The target is an NfeD family protein from Enterobacteriaceae: LLAAWLWWRWLARRVREQKPTDSRLNQRGQQLVGRRLMLDAALVNGRGHMRVGASSWPVCADEDLRAGTHVEVIAVEGITLRIRAV

The starting binder is a nanobody, numbered sequentially along its chain rather than by an antibody scheme: DVQLQESGGGSVQAGGSLTLSCTASGLTSGNYYMGWYRQAPGKERELIATISSSGNPNYKDSVQGRFIITRDNTGDNTKSTVTLQMNRLKPEDTAVYYCNTISTRSGKETWGQGTRVTVSS

Structure prediction before any mutation:
């Protein structure tokens, strides 16, 4: 009985904490639009990741950019941030 | 070469609305982001809104909910018109507003000449 109650409580907590992935990430990404940041790793074939605060975000650009390049987030495409060099 | 023609600026009282328009011509086939930047006196130019070729808008937090960017690509793939509807304007929105395009293939940017917007209190 206690094990079943603990399982039910665990499941109920998991259900409450389940969040829509794409719409939540798109909302968080939209807060970054217009922000200027420094690229912490080079892009390969116009794609890579960039650290923003405690999080790493997938990014894309229309050119390869070197680490240390200052960039601006111009759009959110799904979960990926589109950036440009500034 | 891409050419931009901006229009719609002017003076309004706080709380009012303005509509800016930007027509890009000379577009080649491919995807372009179009967008609006602004530069207030003594400040750096800032991005305020972009729109993809499919019409997906993105806004800076400071204008979200007040400004609406739309894009019309009807007919001719070499031209695109972007409209920025600016509502509930504040004196802080006073700036020169610039339209731009960015090719998603080349990363090449083209900028308009700018349109002045003045919001009086």
């Amino acid at each position: 009985l206690l094990a079943a109650w603990l399982w039910w409580r665990w499941l109920a907590r998991r259900v409450r904490e389940q969040k829509p992935t794409d719409s939540r990430l798109n909302q968080r990404g939209q807060q970054l639009v217009g922000r200027r940041l420094m690229l912490d790793a080079a892009l390969v074939n116009g794609r890579g990741h960039m650290r923003v605060g405690a999080s790493s975000w997938p990014v894309c650009a229309d050119e390869d950019l070197r680490a240390g390049t200052h960039v601006e987030v111009i759009a959110v495409e799904g979960i990926t941030l589109r950036i440009r060099a500034v | 070469d891409v050419q931009l023609q901006e229009s719609g600026g002017g003076s309004v009282q706080a709380g009012g609305s303005l509509t800016l328009s930007c027509t890009a011509s000379g577009l080649t086939s491919g995807n372009y982001y179009m967008g609006w930047y602004r530069q207030a006196p003594g400040k750096e130019r800032e991005l305020i809104a972009t729109i993809s070729s499919s019409g997906n808008p993105n806004y800076k937090d400071s204008v979200q909910g007040r400004f609406i960017i739309t894009r019309d690509n009807t007919g001719d793939n070499t031209k695109s018109t972007v409209t920025l509807q600016m509502n509930r304007l504040k004196p802080e929105d006073t700036a020169v507003y610039y339209c731009n395009t960015i090719s998603t293939r080349s990363g090449k940017e083209t900028w308009g000449q700018g349109t002045r917007v003045t919001v009086s209190s």

All structures and binding effects described here come from computation, and none is an experimental measurement.

What happens when Thr50 in the binder's CDR2 is changed to Met? The predicted effect is negative. Methionine replaces a small hydroxyl-bearing side chain with a longer, greasier one. Neither the starting design nor this mutant has a reliable placement on the target, however, so no contact can explain the difference. Thr50 stays.

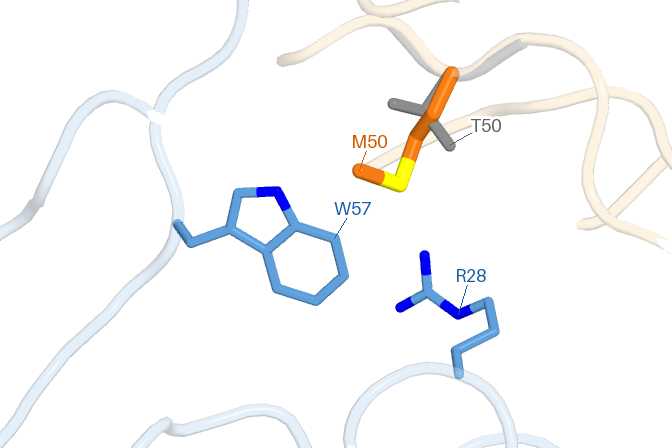
Thr50 to Met near target Arg28 and Trp57, with the old binder overlaid on the new pose, the old side chain gray, the new one orange and target residues blue. The close-ups each come from a single predicted structure, whose polar contacts are dashed; the text counts only contacts that most of the models share.

How does the starting design respond to Glu109 to Trp, in CDR3? Computed binding goes down. The mutation trades a negative charge for a large aromatic ring, but the binder's position remains uncertain and the cause cannot be traced. The starting sequence is still the best design so far.

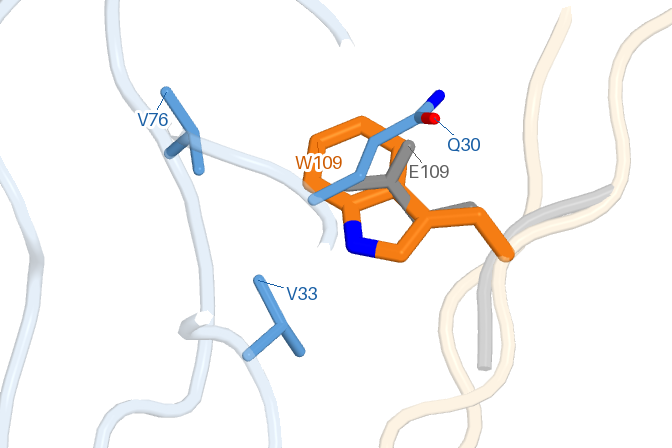
Glu109 to Trp near target Gln30, Val33 and Val76, with the old binder overlaid on the new pose.

What about Glu109 to Asp at the same position? This brings a large predicted gain. The nanobody now settles into a defined pose, in which Asp109 forms a salt bridge with Arg84 on a strand of the target. Glutamate carries the same charge, so charge alone cannot be the reason; aspartate, one carbon shorter and less flexible, may hold its carboxylate in a better place. This mutant becomes the best design so far, and the next mutations are made on it.

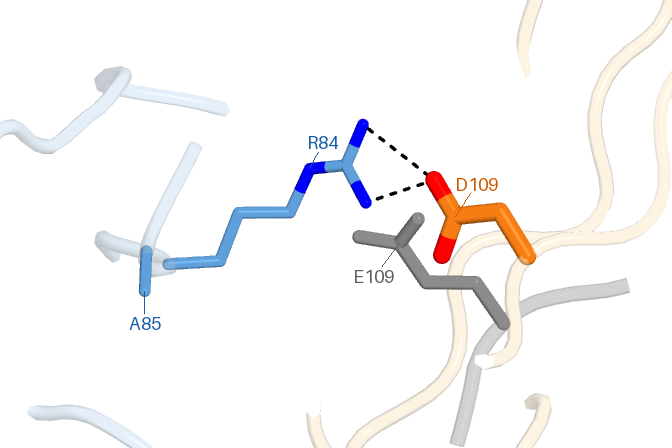
Glu109 to Asp, shown with target Arg84 and Ala85.

Does it matter if Ile102, also in CDR3, becomes Leu? Computed binding is essentially unchanged. Isoleucine rests against the target's Ile74 and Arg84, and leucine does the same. The two are equally large and hydrophobic, and this spot appears indifferent to where the side chain branches. With nothing gained, Ile102 is kept.

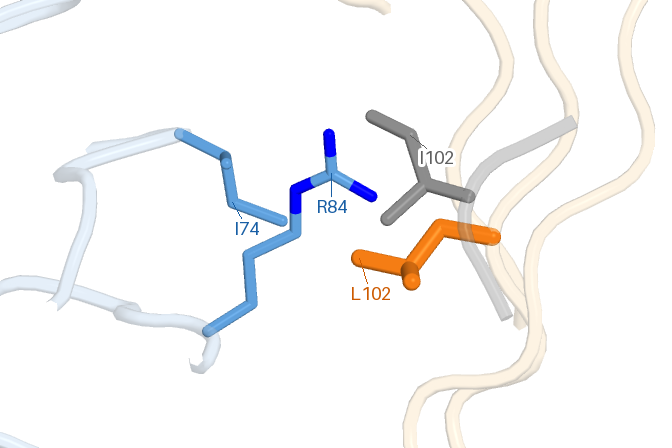
Ile102 to Leu, shown with target Ile74 and Arg84.

What does Thr104 to Tyr do in the same loop? The result is a large predicted loss. Threonine lies against Asp62 in a target loop. Tyrosine still touches Asp62 and also reaches Ile74 and Arg82, but the binder shifts on the target. The ring probably fits only by disturbing the rest of the interface, a reminder that extra contacts at one residue need not help the whole. Thr104 remains.

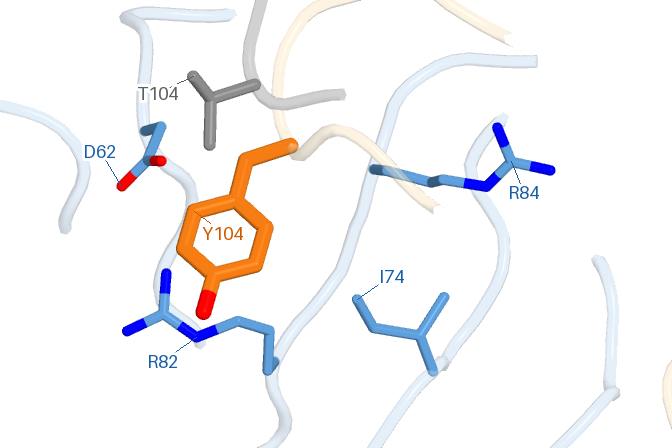
Thr104 to Tyr, shown with target Asp62, Ile74, Arg82 and Arg84.

How does Thr50 to Phe fare in CDR2? The mutant is a poorer predicted binder. In the best design so far, Thr50 sits against target Ile74 and hydrogen-bonds to its backbone. Phenylalanine has no hydroxyl for that bond, and it ends up against the target's Trp57 and Ile79 with the nanobody in a different pose. Like the earlier methionine, it is bigger and less polar than threonine, which suggests that this position suits a small polar residue. The mutation is dropped.

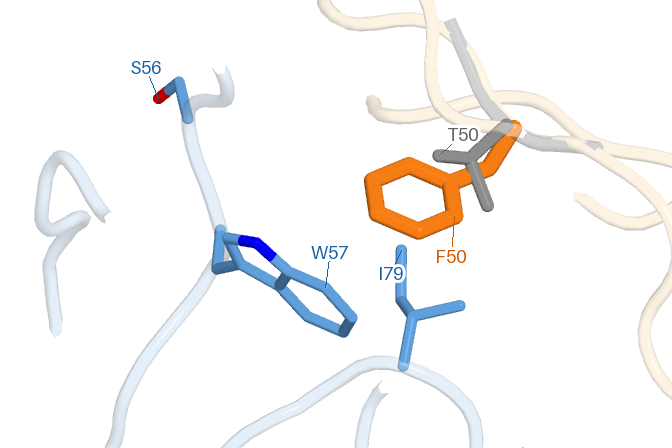
Thr50 to Phe near target Ser56, Trp57 and Ile79, with the old binder overlaid on the new pose.

And if Tyr59, farther along CDR2, is changed to Ile? The predicted effect is neutral. Tyrosine only grazes the target's Gln30 and Val33, and isoleucine brushes them just as lightly, so there seems to be little at stake here. Elsewhere, binder Thr104 picks up a contact with target Arg82, without apparent benefit. Tyr59 is retained.

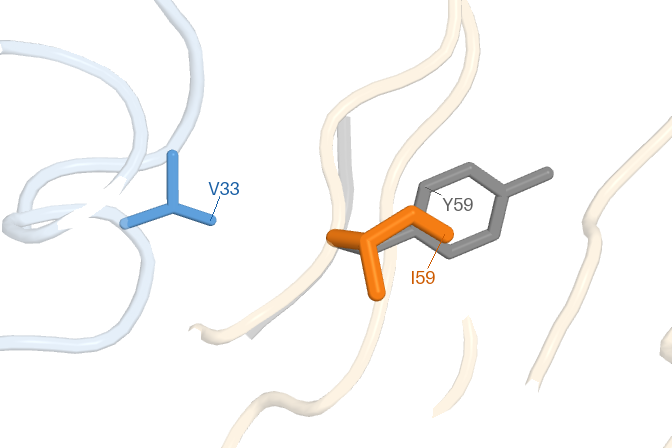
Tyr59 to Ile, shown with target Val33.

What follows from Tyr33 to Leu, in CDR1? Computed binding goes down sharply. Tyrosine lies against the target's Ile74, Ala75 and Arg82 and hydrogen-bonds to Glu77. Leucine touches the same Ile74, Ala75 and Arg82 but cannot make that bond. The missing hydroxyl is a likely cause, although the flat ring disappears with it and may matter too. Tyr33 stays in place.

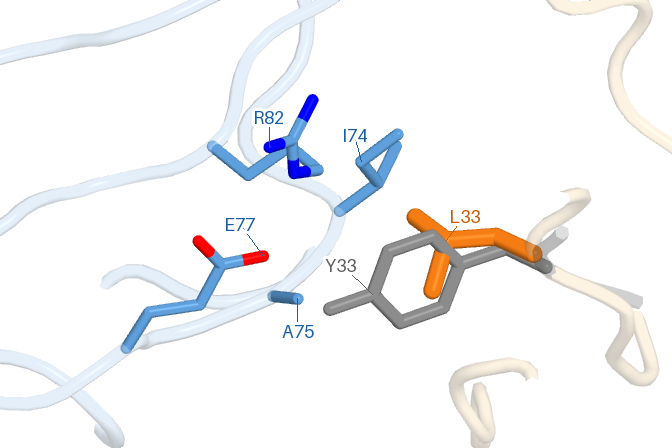
Tyr33 to Leu, shown with target Ile74, Ala75, Glu77 and Arg82.

How does Tyr33 to His compare? It too gives a large predicted loss, and the binder no longer has a dependable pose. Histidine is aromatic and can hydrogen-bond, but it is shorter and more polar than tyrosine. It may be unable to cover target Ile74 and Ala75 while reaching Glu77. The tyrosine is kept.

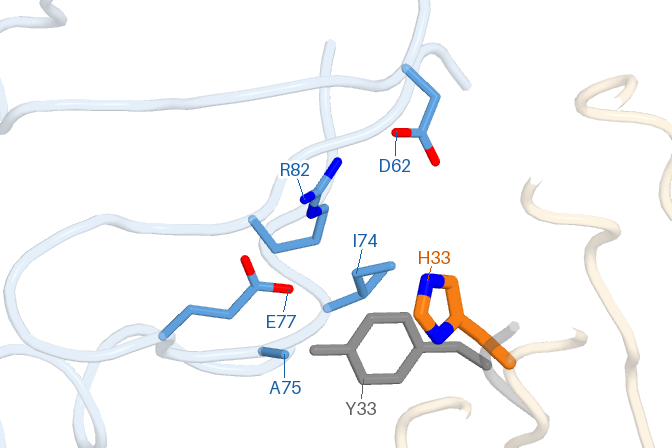
Tyr33 to His, overlaid on the earlier design's pose, with target Asp62, Ile74, Ala75, Glu77 and Arg82.

What if the mutation is Tyr33 to Arg? The predicted effect is strongly negative, again with no well-defined complex. Arginine could in principle pair with target Glu77, but it would also bring a positive charge close to Arg82 and put a flexible chain where a rigid ring was. Either might outweigh the attraction, and the mutant is set aside.

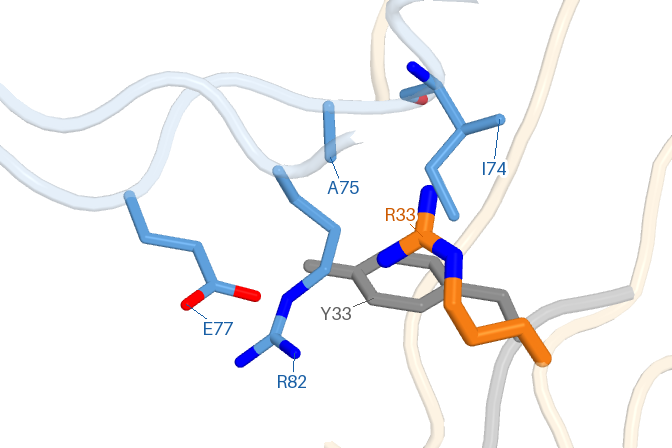
Tyr33 to Arg, overlaid on the earlier design's pose, with target Ile74, Ala75, Glu77 and Arg82.

Back in CDR3, what is the effect of Ser106 to Ala? Predicted binding stays about level. Serine hydrogen-bonds to Glu63 in a target loop, whereas alanine, lacking the hydroxyl, lies against the target's Ala85 and Val86. The binder's framework Tyr37 also loses its packing against target Glu72. The new contacts may offset the old, or the serine's bond may be worth little. Ser106 is left as it is.

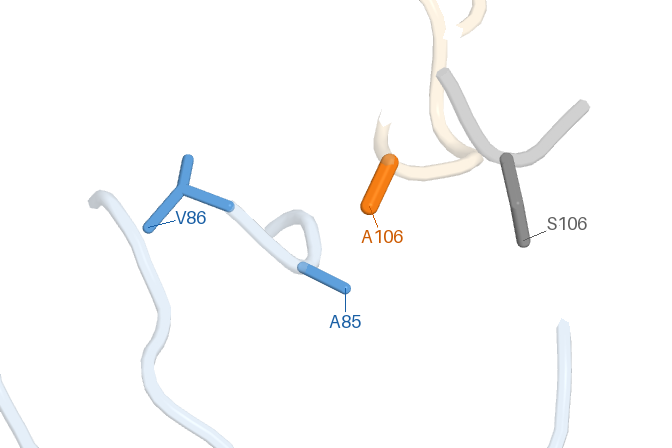
Ser106 to Ala near target Ala85 and Val86, with the old binder overlaid on the new pose.

Where does Ile102 to Thr lead? This mutant is a much poorer predicted binder, and its placement becomes uncertain. Threonine branches like isoleucine but is smaller and polar. Since leucine is tolerated here, what seems to count is enough hydrophobic bulk to lie against target Ile74 and the long side chain of Arg84. The best design so far keeps its isoleucine.

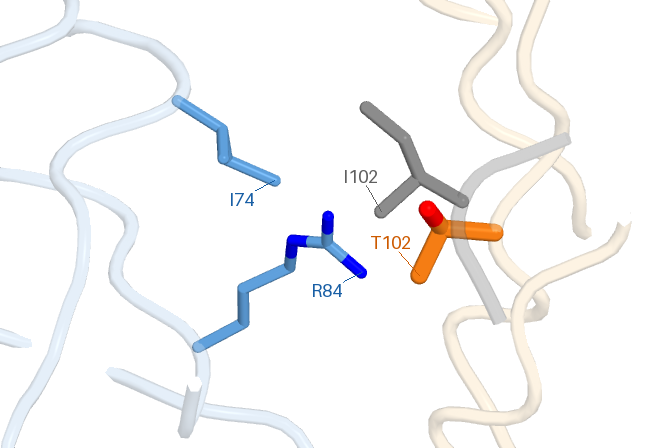
Ile102 to Thr, overlaid on the earlier design's pose, with target Ile74 and Arg84.

Does Tyr59 to Phe, in CDR2, change anything? There is no appreciable predicted gain or loss. With the hydroxyl removed, the ring lies against target Gln18 instead of skimming Gln30 and Val33. Tyrosine, isoleucine and phenylalanine all perform alike, as would be expected at the margin of an interface. The mutation is not carried forward.

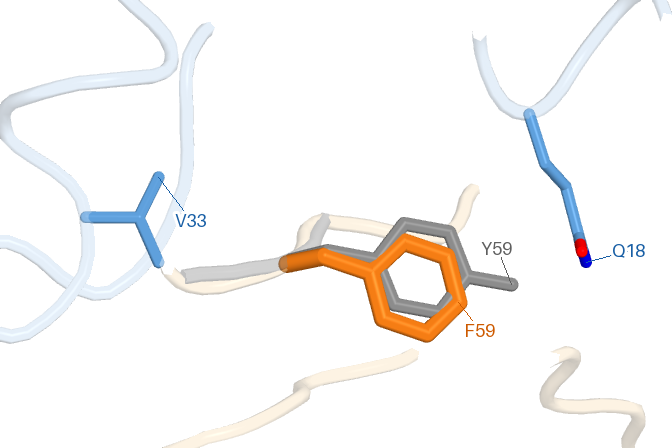
Tyr59 to Phe near target Gln18 and Val33, with the old binder overlaid on the new pose.

What comes of Tyr33 to Gly in CDR1? Computed binding goes down steeply, and no clear pose remains. Glycine leaves no side chain to cover target Ile74, Ala75 and Arg82 or to bond with Glu77, and it may also loosen the loop. Taken with leucine, histidine and arginine, this suggests that the site needs tyrosine's particular combination of ring, reach and hydroxyl. Tyr33 is retained.

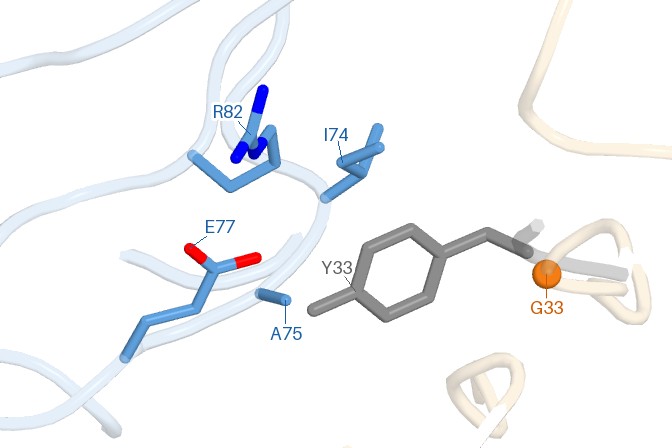
Tyr33 to Gly, overlaid on the earlier design's pose, with target Ile74, Ala75, Glu77 and Arg82.

How does the binder take Ser103 to Arg, in CDR3? The predicted effect is positive. Serine has no consistent contact with the target, while Arg103 makes a backbone hydrogen bond to target Arg84. Because any residue has a backbone, this does not show why arginine in particular helps; it may favor a loop shape that allows the bond. The mutant, which also carries Asp109, is now the best design so far.

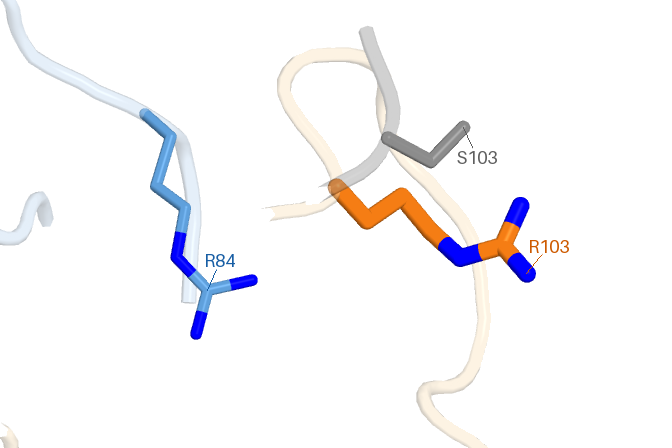
Ser103 to Arg, shown with target Arg84.

On this background, what does Asp109 to Leu do? It causes a large predicted loss, and the binder's position can no longer be pinned down. Leucine resembles aspartate in shape but has no charge, so it cannot form the salt bridge with target Arg84. Alongside the results for glutamate and tryptophan, this points to a need for both negative charge and short reach. Asp109 stays.

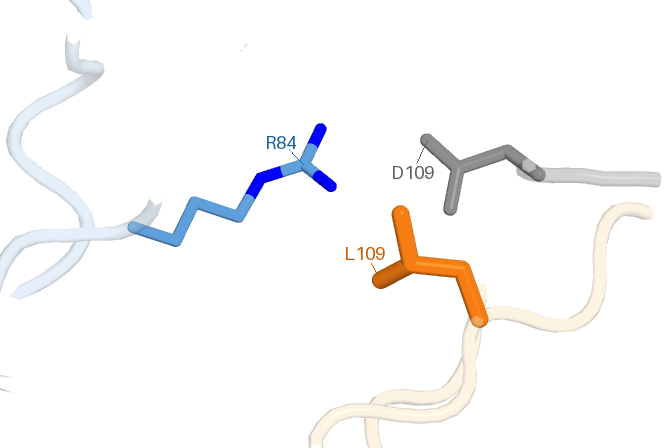
Asp109 to Leu, overlaid on the earlier design's pose, with target Arg84.

What happens with Asn58 to Asp, in CDR2? The mutant is a far poorer predicted binder, with no trustworthy pose. Asparagine nestles against the target's Val33 and Ala75 and hydrogen-bonds to Gln30 and the backbone of Val76. Aspartate is nearly the same size, but it cannot donate hydrogen bonds as the amide does, and its charge is probably costly to bury beside nonpolar residues. Asn58 is kept.

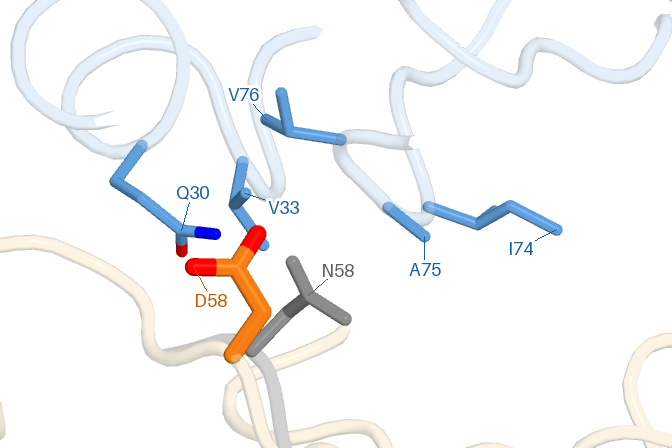
Asn58 to Asp, overlaid on the earlier design's pose, with target Gln30, Val33, Ile74, Ala75 and Val76.

The best design overall combines Glu109 to Asp with Ser103 to Arg. It is a far better predicted binder than the start, though its modelled interface is only moderately certain. Its sequence is: DVQLQESGGGSVQAGGSLTLSCTASGLTSGNYYMGWYRQAPGKERELIATISSSGNPNYKDSVQGRFIITRDNTGDNTKSTVTLQMNRLKPEDTAVYYCNTIRTRSGKDTWGQGTRVTVSS

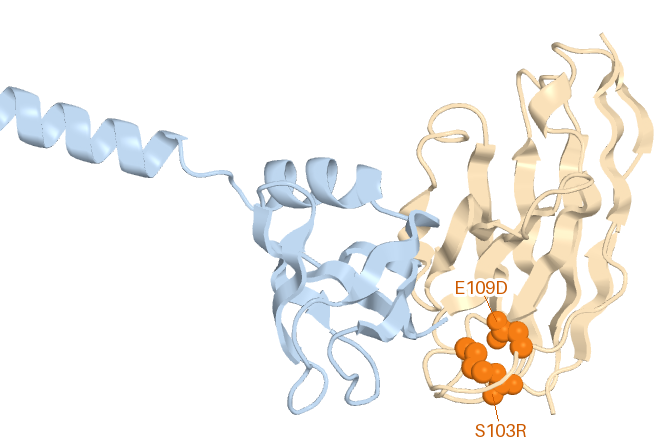
The whole final complex, with the target pale blue, the binder pale orange and the side chains that differ from the start as orange spheres.

So what does this target want from a binder? The predictions favor covering its strand surface around Ile74 while pairing with the polar groups nearby. On the binder, that means tyrosine at position 33 to pack on target Ile74 and Ala75 and bond to Glu77, and isoleucine or leucine at 102, also against Ile74. A small hydroxyl-bearing residue at 50 meets the backbone of Ile74, and a neutral amide at 58 serves Gln30 and the backbone of Val76. Target Arg84 is best met by a short acid at binder position 109, supported by the backbone bond from Arg103.

The binder's framework also takes part, with Tyr37 bonding to target Glu72 and Arg84, Glu44 pairing with Arg36, and Leu47 lying against Gly34, Glu72 and Ile74, but these positions are untested. Binder positions 59 and 106 tolerate the substitutions tried. The predictions argue against bulky side chains at 50 or 104, replacing Tyr33, a small polar residue at 102, a negative charge at 58, and a longer or hydrophobic side chain at 109.